# Side-chain substitutions in a minibinder against a DUF3617 family protein

The target was a DUF3617 family protein from Phenylobacterium.

Target sequence: MAAVLAPVAARADAVPLPGYWELSNTTTMVLSARTAERKCFTAADILKVLEGPSNRHYQCAYPKRVVGNGHIELAGTCVTKHGQVAEITAVGDYGPSAFRLQAKLRTRIGGVLLTGAASTQARRLGDTCPVSLQP

Starting binder sequence: SSFEPLFEFLYFYFFNGGGSDPEEFKEFLSAVKEFAKKKGVSEEDYEKIEDIVEMFYYFVRLSD

All structures and binding outcomes described here were predicted by computer, not measured.

## The end of helix 3 and the face of helix 1

The first mutant combined Tyr58Lys and Val60Phe in the binder's helix 3 and ranked far better than the starting design. Val60 had only grazed the target, whereas the larger phenylalanine reached target Pro53, Leu101, Ala118, Ser119 and Thr120. Lys58 kept the tyrosine's contact with target His57 and added a backbone hydrogen bond with target Asn55. Filling a largely nonpolar hollow is a plausible explanation, although neither substitution was tested alone. This mutant became the parent, the design on which further substitutions were made.

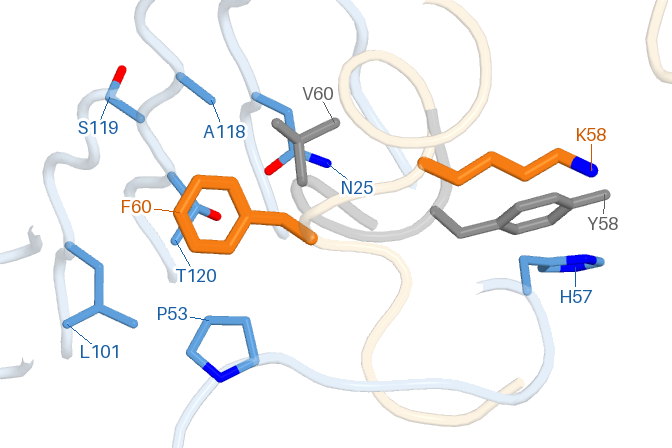
Val60Phe and Tyr58Lys, with old side chains in gray, new ones in orange, and target residues including Pro53, His57, Leu101 and Ala118 in blue. Dashes in these pictures mark polar contacts in a single prediction; the description keeps to bonds found in a majority of the models.

Glu8Asp and Tyr11Arg, made together in helix 1, ranked worse than the parent. The shorter aspartate no longer reached target Val30. Tyr11 had hydrogen-bonded to target Thr27 and lain against Met29 and Leu31, while arginine merely brushed Val30. A charged group probably suited this greasy stretch poorly, but either substitution could have been responsible.

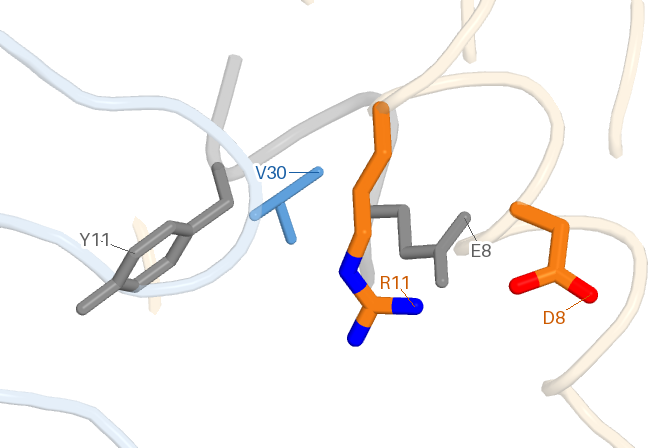
Tyr11Arg and Glu8Asp near target Val30, with the old binder laid onto the new pose.

## Along helix 3 to the tail

Glu47Gln left the ranking about where it was. The glutamate had been at the edge of contact with target His82, and the neutral glutamine settled against that ring. Neither this nor a new salt bridge from binder Asp64 to target Arg56 brought a clear benefit, so Glu47 stayed.

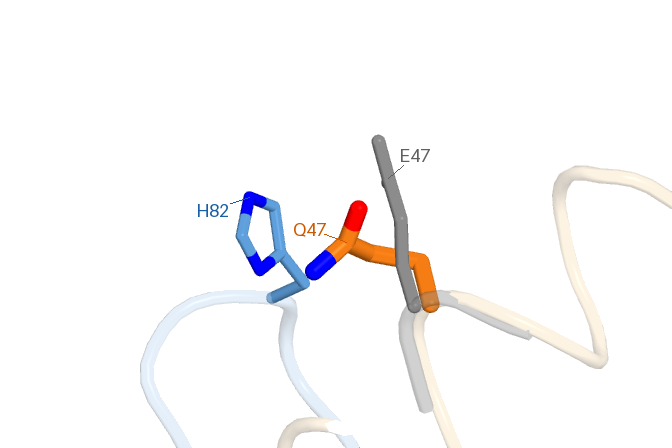
Glu47Gln beside target His82.

Pairing Lys58Glu with Phe59Tyr gave a mutant that ranked worse. Reversing the charge at binder position 58 removed the backbone hydrogen bond with target Asn55 and the contact with His57. Tyr59 remained against target Pro53, Ile88 and Ala103 and hydrogen-bonded to Tyr62, but lost target Tyr58 and Ala118. The cost may have come from the lost lysine contacts, from placing a hydroxyl among nonpolar groups, or from both.

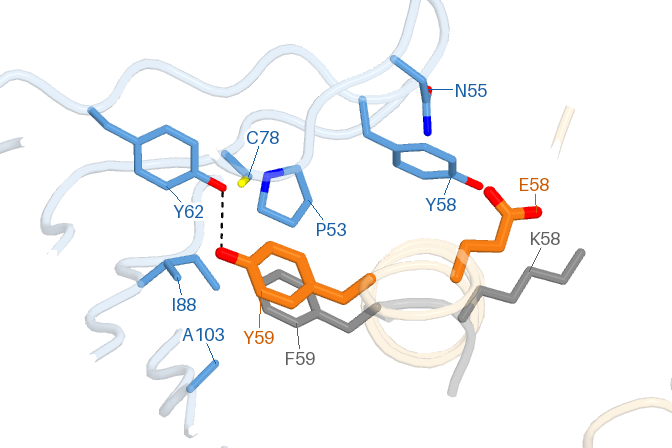
Phe59Tyr and Lys58Glu among target residues including Pro53, Asn55, Tyr58, Tyr62 and Ile88.

The Lys48Asn mutant ranked worse. Asparagine touched the same target residues as lysine, Gln84 and Ile109, but the binder shifted as a whole. Its Phe3 and Phe7 lost contacts with target Ile109, Val112 and Leu114, while its Phe28 met target Thr27, Met29 and Leu31. Lysine's long hydrocarbon stem may have helped to hold the original arrangement.

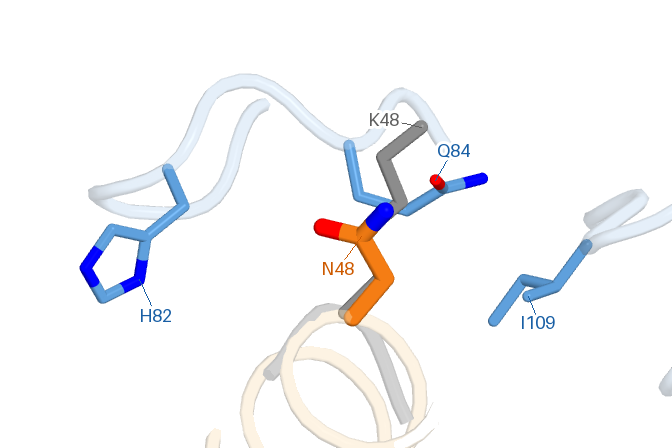
Lys48Asn with target His82, Gln84 and Ile109.

With Arg61Lys, the ranking was essentially unchanged. The arginine's backbone hydrogen bond with target Asn55 gave way to a salt bridge from lysine to target Glu37, and some helix 1 contacts lapsed. The positive charge was conserved, and gains and losses may have offset each other. Arg61 was retained.

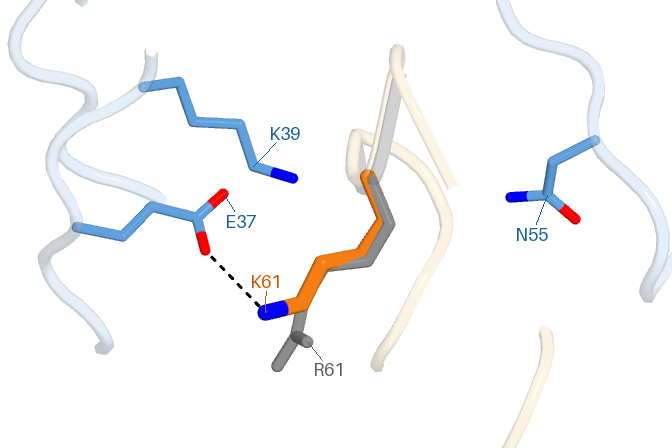
Arg61Lys with target Glu37, Lys39 and Asn55.

Phe25Val in helix 2 and Asp64Ala at the binder's tail together ranked worse. Alanine gave up the aspartate's hydrogen bond to target His57 and made a backbone one with Arg56, while binder Leu62 left target Pro53 and Phe99. Binder position 25 had no lasting target contact in either form. Shrinking it might have loosened the binder's own core, an effect that could not be separated from the change in the tail.

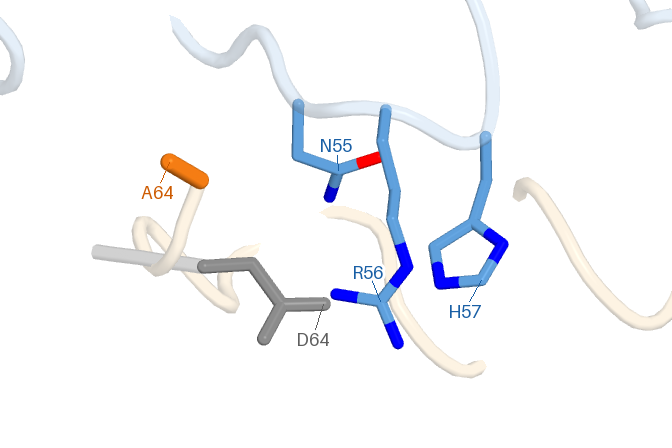
Asp64Ala near target Asn55, Arg56 and His57.

## Around the target's Thr27 to Ala33 stretch

Gly19Ile, in a binder loop, ranked worse than the parent. Glycine had made no stable contact, and isoleucine only skimmed target Ala33 and Arg34, while helix 1 exchanged several contacts for others. Glycine can adopt backbone angles that a branched residue resists, so loop strain is a possible cause, but the contacts did not settle the matter.

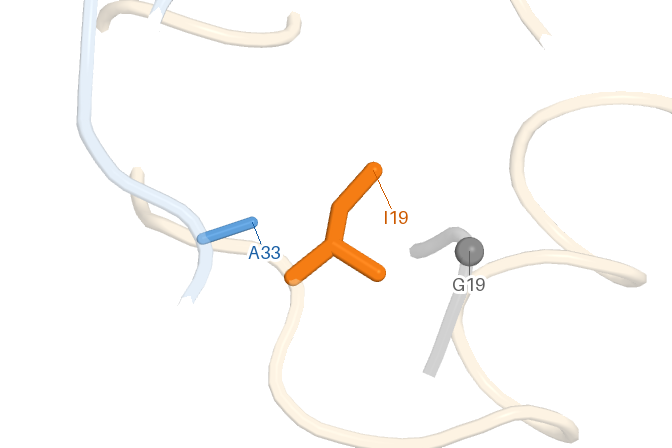
Gly19Ile near target Ala33, with the old binder superimposed on the new pose.

A mutant carrying Phe56Leu and Phe60His ranked worse. Leu56 still met target Met29 and Leu105 but fell short of Gly116 and Ala117. The more polar His60 lay against target Asn25 and lost the whole patch that phenylalanine had covered, including Pro53 and Leu101. Both substitutions reduced nonpolar coverage, so neither could be blamed alone.

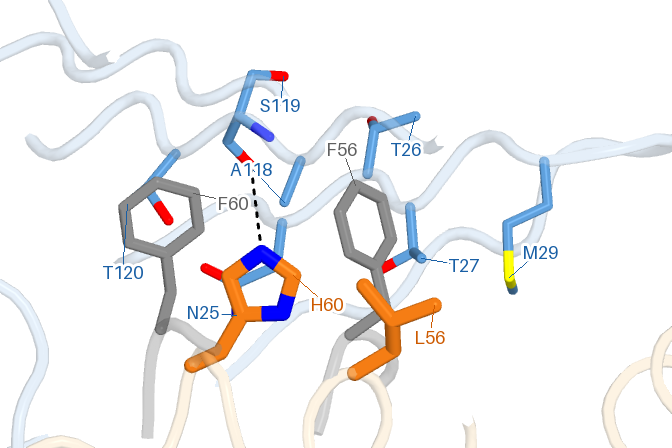
Phe60His and Phe56Leu with target residues including Asn25, Thr27, Met29 and Ala118.

Tyr11Thr ranked about level with the parent and was not kept. The small threonine lost the hydrogen bond to target Thr27 and made only glancing contact with Met29 and Leu31. In this parent the tyrosine ring was apparently dispensable, which suggests that the earlier helix 1 double mutant suffered from the arginine or the aspartate more than from losing the ring.

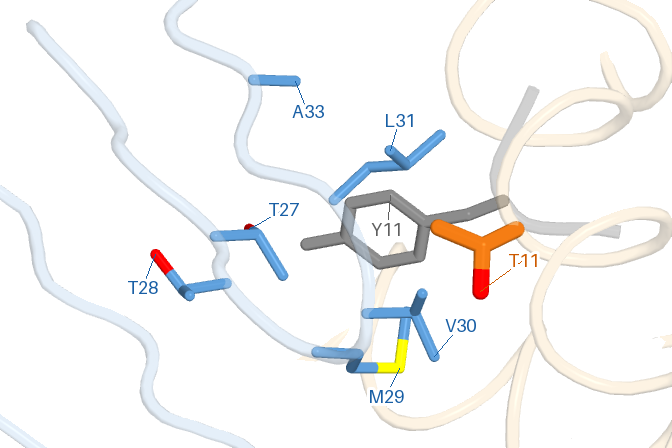
Tyr11Thr along target Thr27 to Leu31 and Ala33.

Combining Phe7Val with Phe56Met made little difference to the ranking. Val7 kept target Met29 and traded Leu114 for Val30. Met56 preserved the phenylalanine's contacts with target Met29, Leu105, Gly116 and Ala117, extended to Thr27 and Ala118, and formed a backbone hydrogen bond with Thr27. A long, flexible nonpolar chain seemed able to replace the ring, at least alongside Val7. Neither substitution was carried forward.

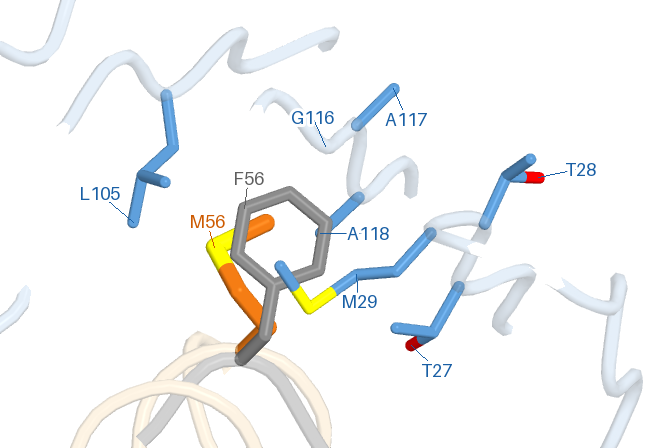
Phe56Met with target Thr27 to Met29, Leu105 and Gly116 to Ala118.

Phe56Gln ranked worse. Glutamine still touched target Met29, Leu105 and Gly116, and it hydrogen-bonded to the backbone of Thr28 and Ala117. However, binder Phe7 and Tyr11 lost target Met29, and binder Phe3 lost target Val112. Glutamine is close to methionine in size, which points to polarity as the problem: burying an amide strips away its water, and new hydrogen bonds may not repay that cost.

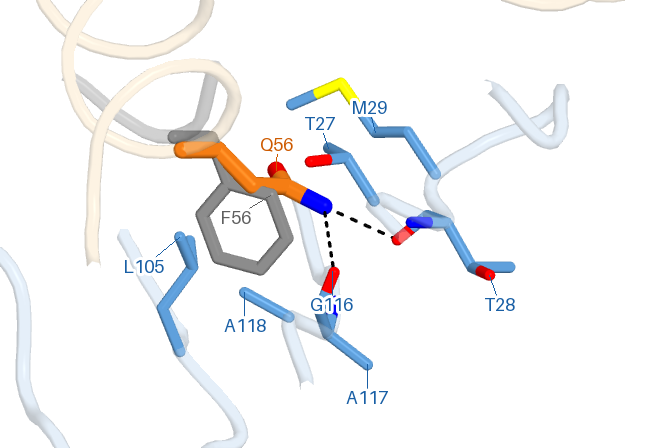
Phe56Gln with target residues including Thr28, Met29, Leu105 and Ala117.

## Helix 3 near target Pro53, His82 and Met29

The Phe59Leu mutant ranked better and became the new parent. Phenylalanine had contacted target Pro53, Tyr58, Ile88, Ala103 and Ala118. Leucine kept target Pro53 but otherwise sat against Ser54, Asn55, Cys60 and Cys78. The effects spread to helix 1, where binder Glu4 gained target Val112 and binder Phe7 gained target Thr115 and Gly116, although contacts with target Leu31 and Ala33 were lost. Binder Asp45 also left target Ile109. The smaller, still nonpolar side chain may have let both helices seat more comfortably.

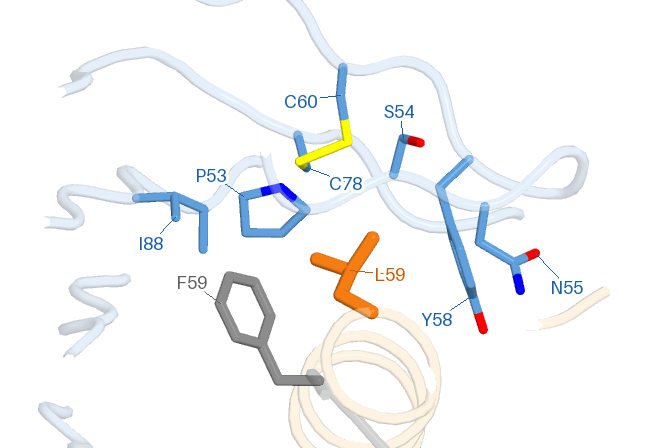
Phe59Leu among target residues including Pro53, Asn55, Tyr58, Cys60 and Cys78.

Glu47Gln, made on the Leu59 parent, ranked worse. This time it was glutamate that rested on target His82 and glutamine that hardly reached it, and binder Glu4 lost target Val112. The same substitution had been neutral earlier, so its effect seemed to depend on how the rest of the binder was seated.

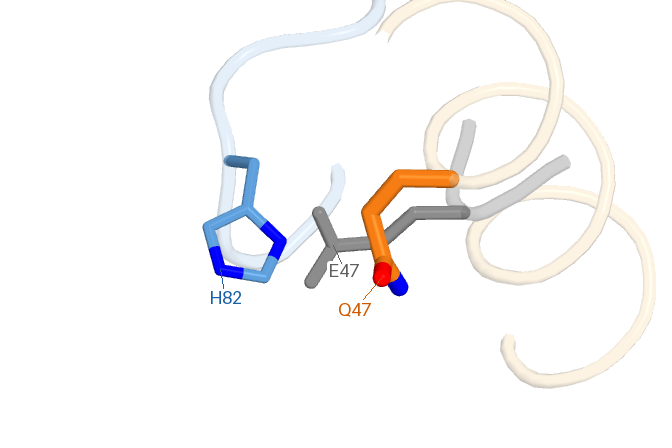
Glu47Gln next to target His82.

Val53Met ranked far worse than the parent. Valine had made no consistent contact with the target, whereas methionine reached target Met29. Binder Tyr11 gained contacts too, but binder Glu4 and Phe7 lost those with target Val112, Thr115 and Gly116 that had arrived with Leu59. The longer side chain may have crowded helix 1 out of position.

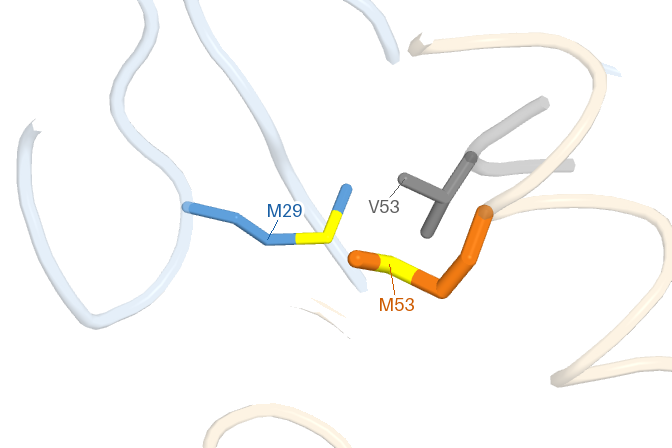
Val53Met beside target Met29.

## Helix 1 and the middle of helix 3

Tyr11Arg on its own ranked far worse. In this parent, tyrosine lay across target Thr27, Met29 and Gly116 and hydrogen-bonded to the backbone of Ala117. Arginine managed only a faint contact with target Leu31, the binder shifted, and its Glu4 and Phe7 lost target Val112, Thr115 and Gly116. Since threonine had been tolerated in the earlier parent, the likely causes were a long, charged side chain on a mostly nonpolar surface, a greater reliance on tyrosine after Phe59Leu, or both.

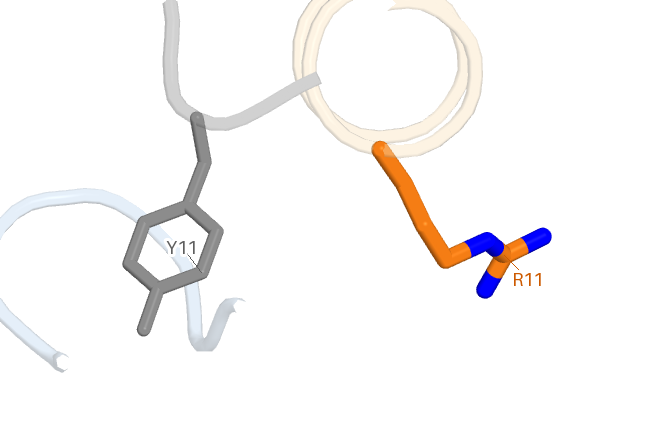
Tyr11Arg, with the old binder laid onto the new pose and no target residue close enough to draw.

Ser2Pro, at the start of helix 1, ranked better and was carried into the parent. Neither serine nor proline made a persistent contact with the target, so the contacts did not explain the gain. Proline is often accommodated in the first turn of a helix, and its rigid ring may have steadied this end of the binder.

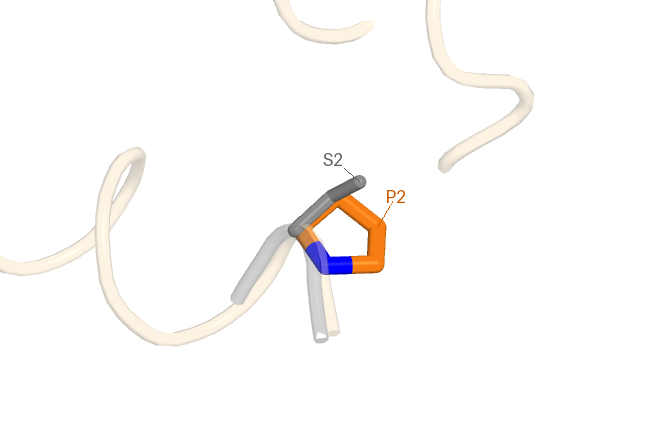
Ser2Pro, with no target residue near enough to be shown.

On the Pro2 parent, Val53Met ranked far worse and was discarded. Valine again had no regular target contact, and methionine now only grazed target Met29. Binder Phe7 moved from target Met29 and Leu105 to Val30, and binder Glu4 lost target Val112. Seeing helix 1 disturbed in both parents strengthened the inference that binder position 53 had little room for a longer side chain.

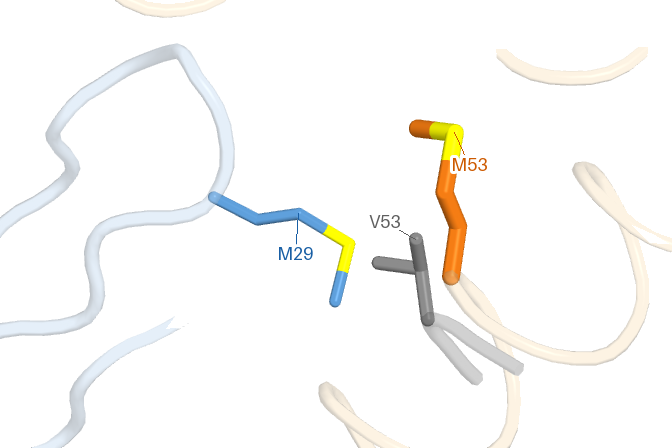
Val53Met with target Met29.

## What this target wants from a binder

The best design overall carried Ser2Pro, Tyr58Lys, Phe59Leu and Val60Phe. It ranked far better than the starting design, and its interface was predicted with confidence.

Final binder sequence: SPFEPLFEFLYFYFFNGGGSDPEEFKEFLSAVKEFAKKKGVSEEDYEKIEDIVEMFYKLFRLSD

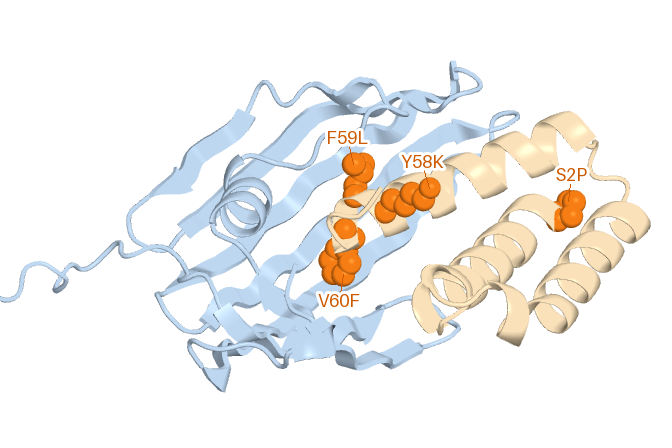
The whole final complex, with the target in pale blue, the binder in pale orange and the side chains that differ from the start as orange spheres.

The predictions favored a nonpolar face on helix 3, formed by binder Ile52, Met55, Phe56, Leu59 and Phe60 over target Pro53, Cys78, Ile88, Ala103, Leu105 and Ala118. Binder position 56 suited a large nonpolar residue, position 59 did better with leucine than with phenylalanine, and phenylalanine at 60 was favored together with lysine at 58. Polar contacts bordered this face in the final model: binder Asp51 with target His82, binder Arg61 with target Glu37, and the binder's tail with target Asn55.

Helix 1 supplied the other side of the modelled interface, with binder Phe3 on target Ile109 and Val112, and binder Phe7 and Tyr11 around target Met29 and Gly116. Elsewhere in the binder, the predictions favored proline at 2, glycine at 19, glutamate at 47, lysine at 48 and a compact valine at 53. They argued against arginine at 11, methionine at 53 and glutamine at 56. The last two showed that a new local contact could accompany a worse ranking when helix 1 lost contacts of its own.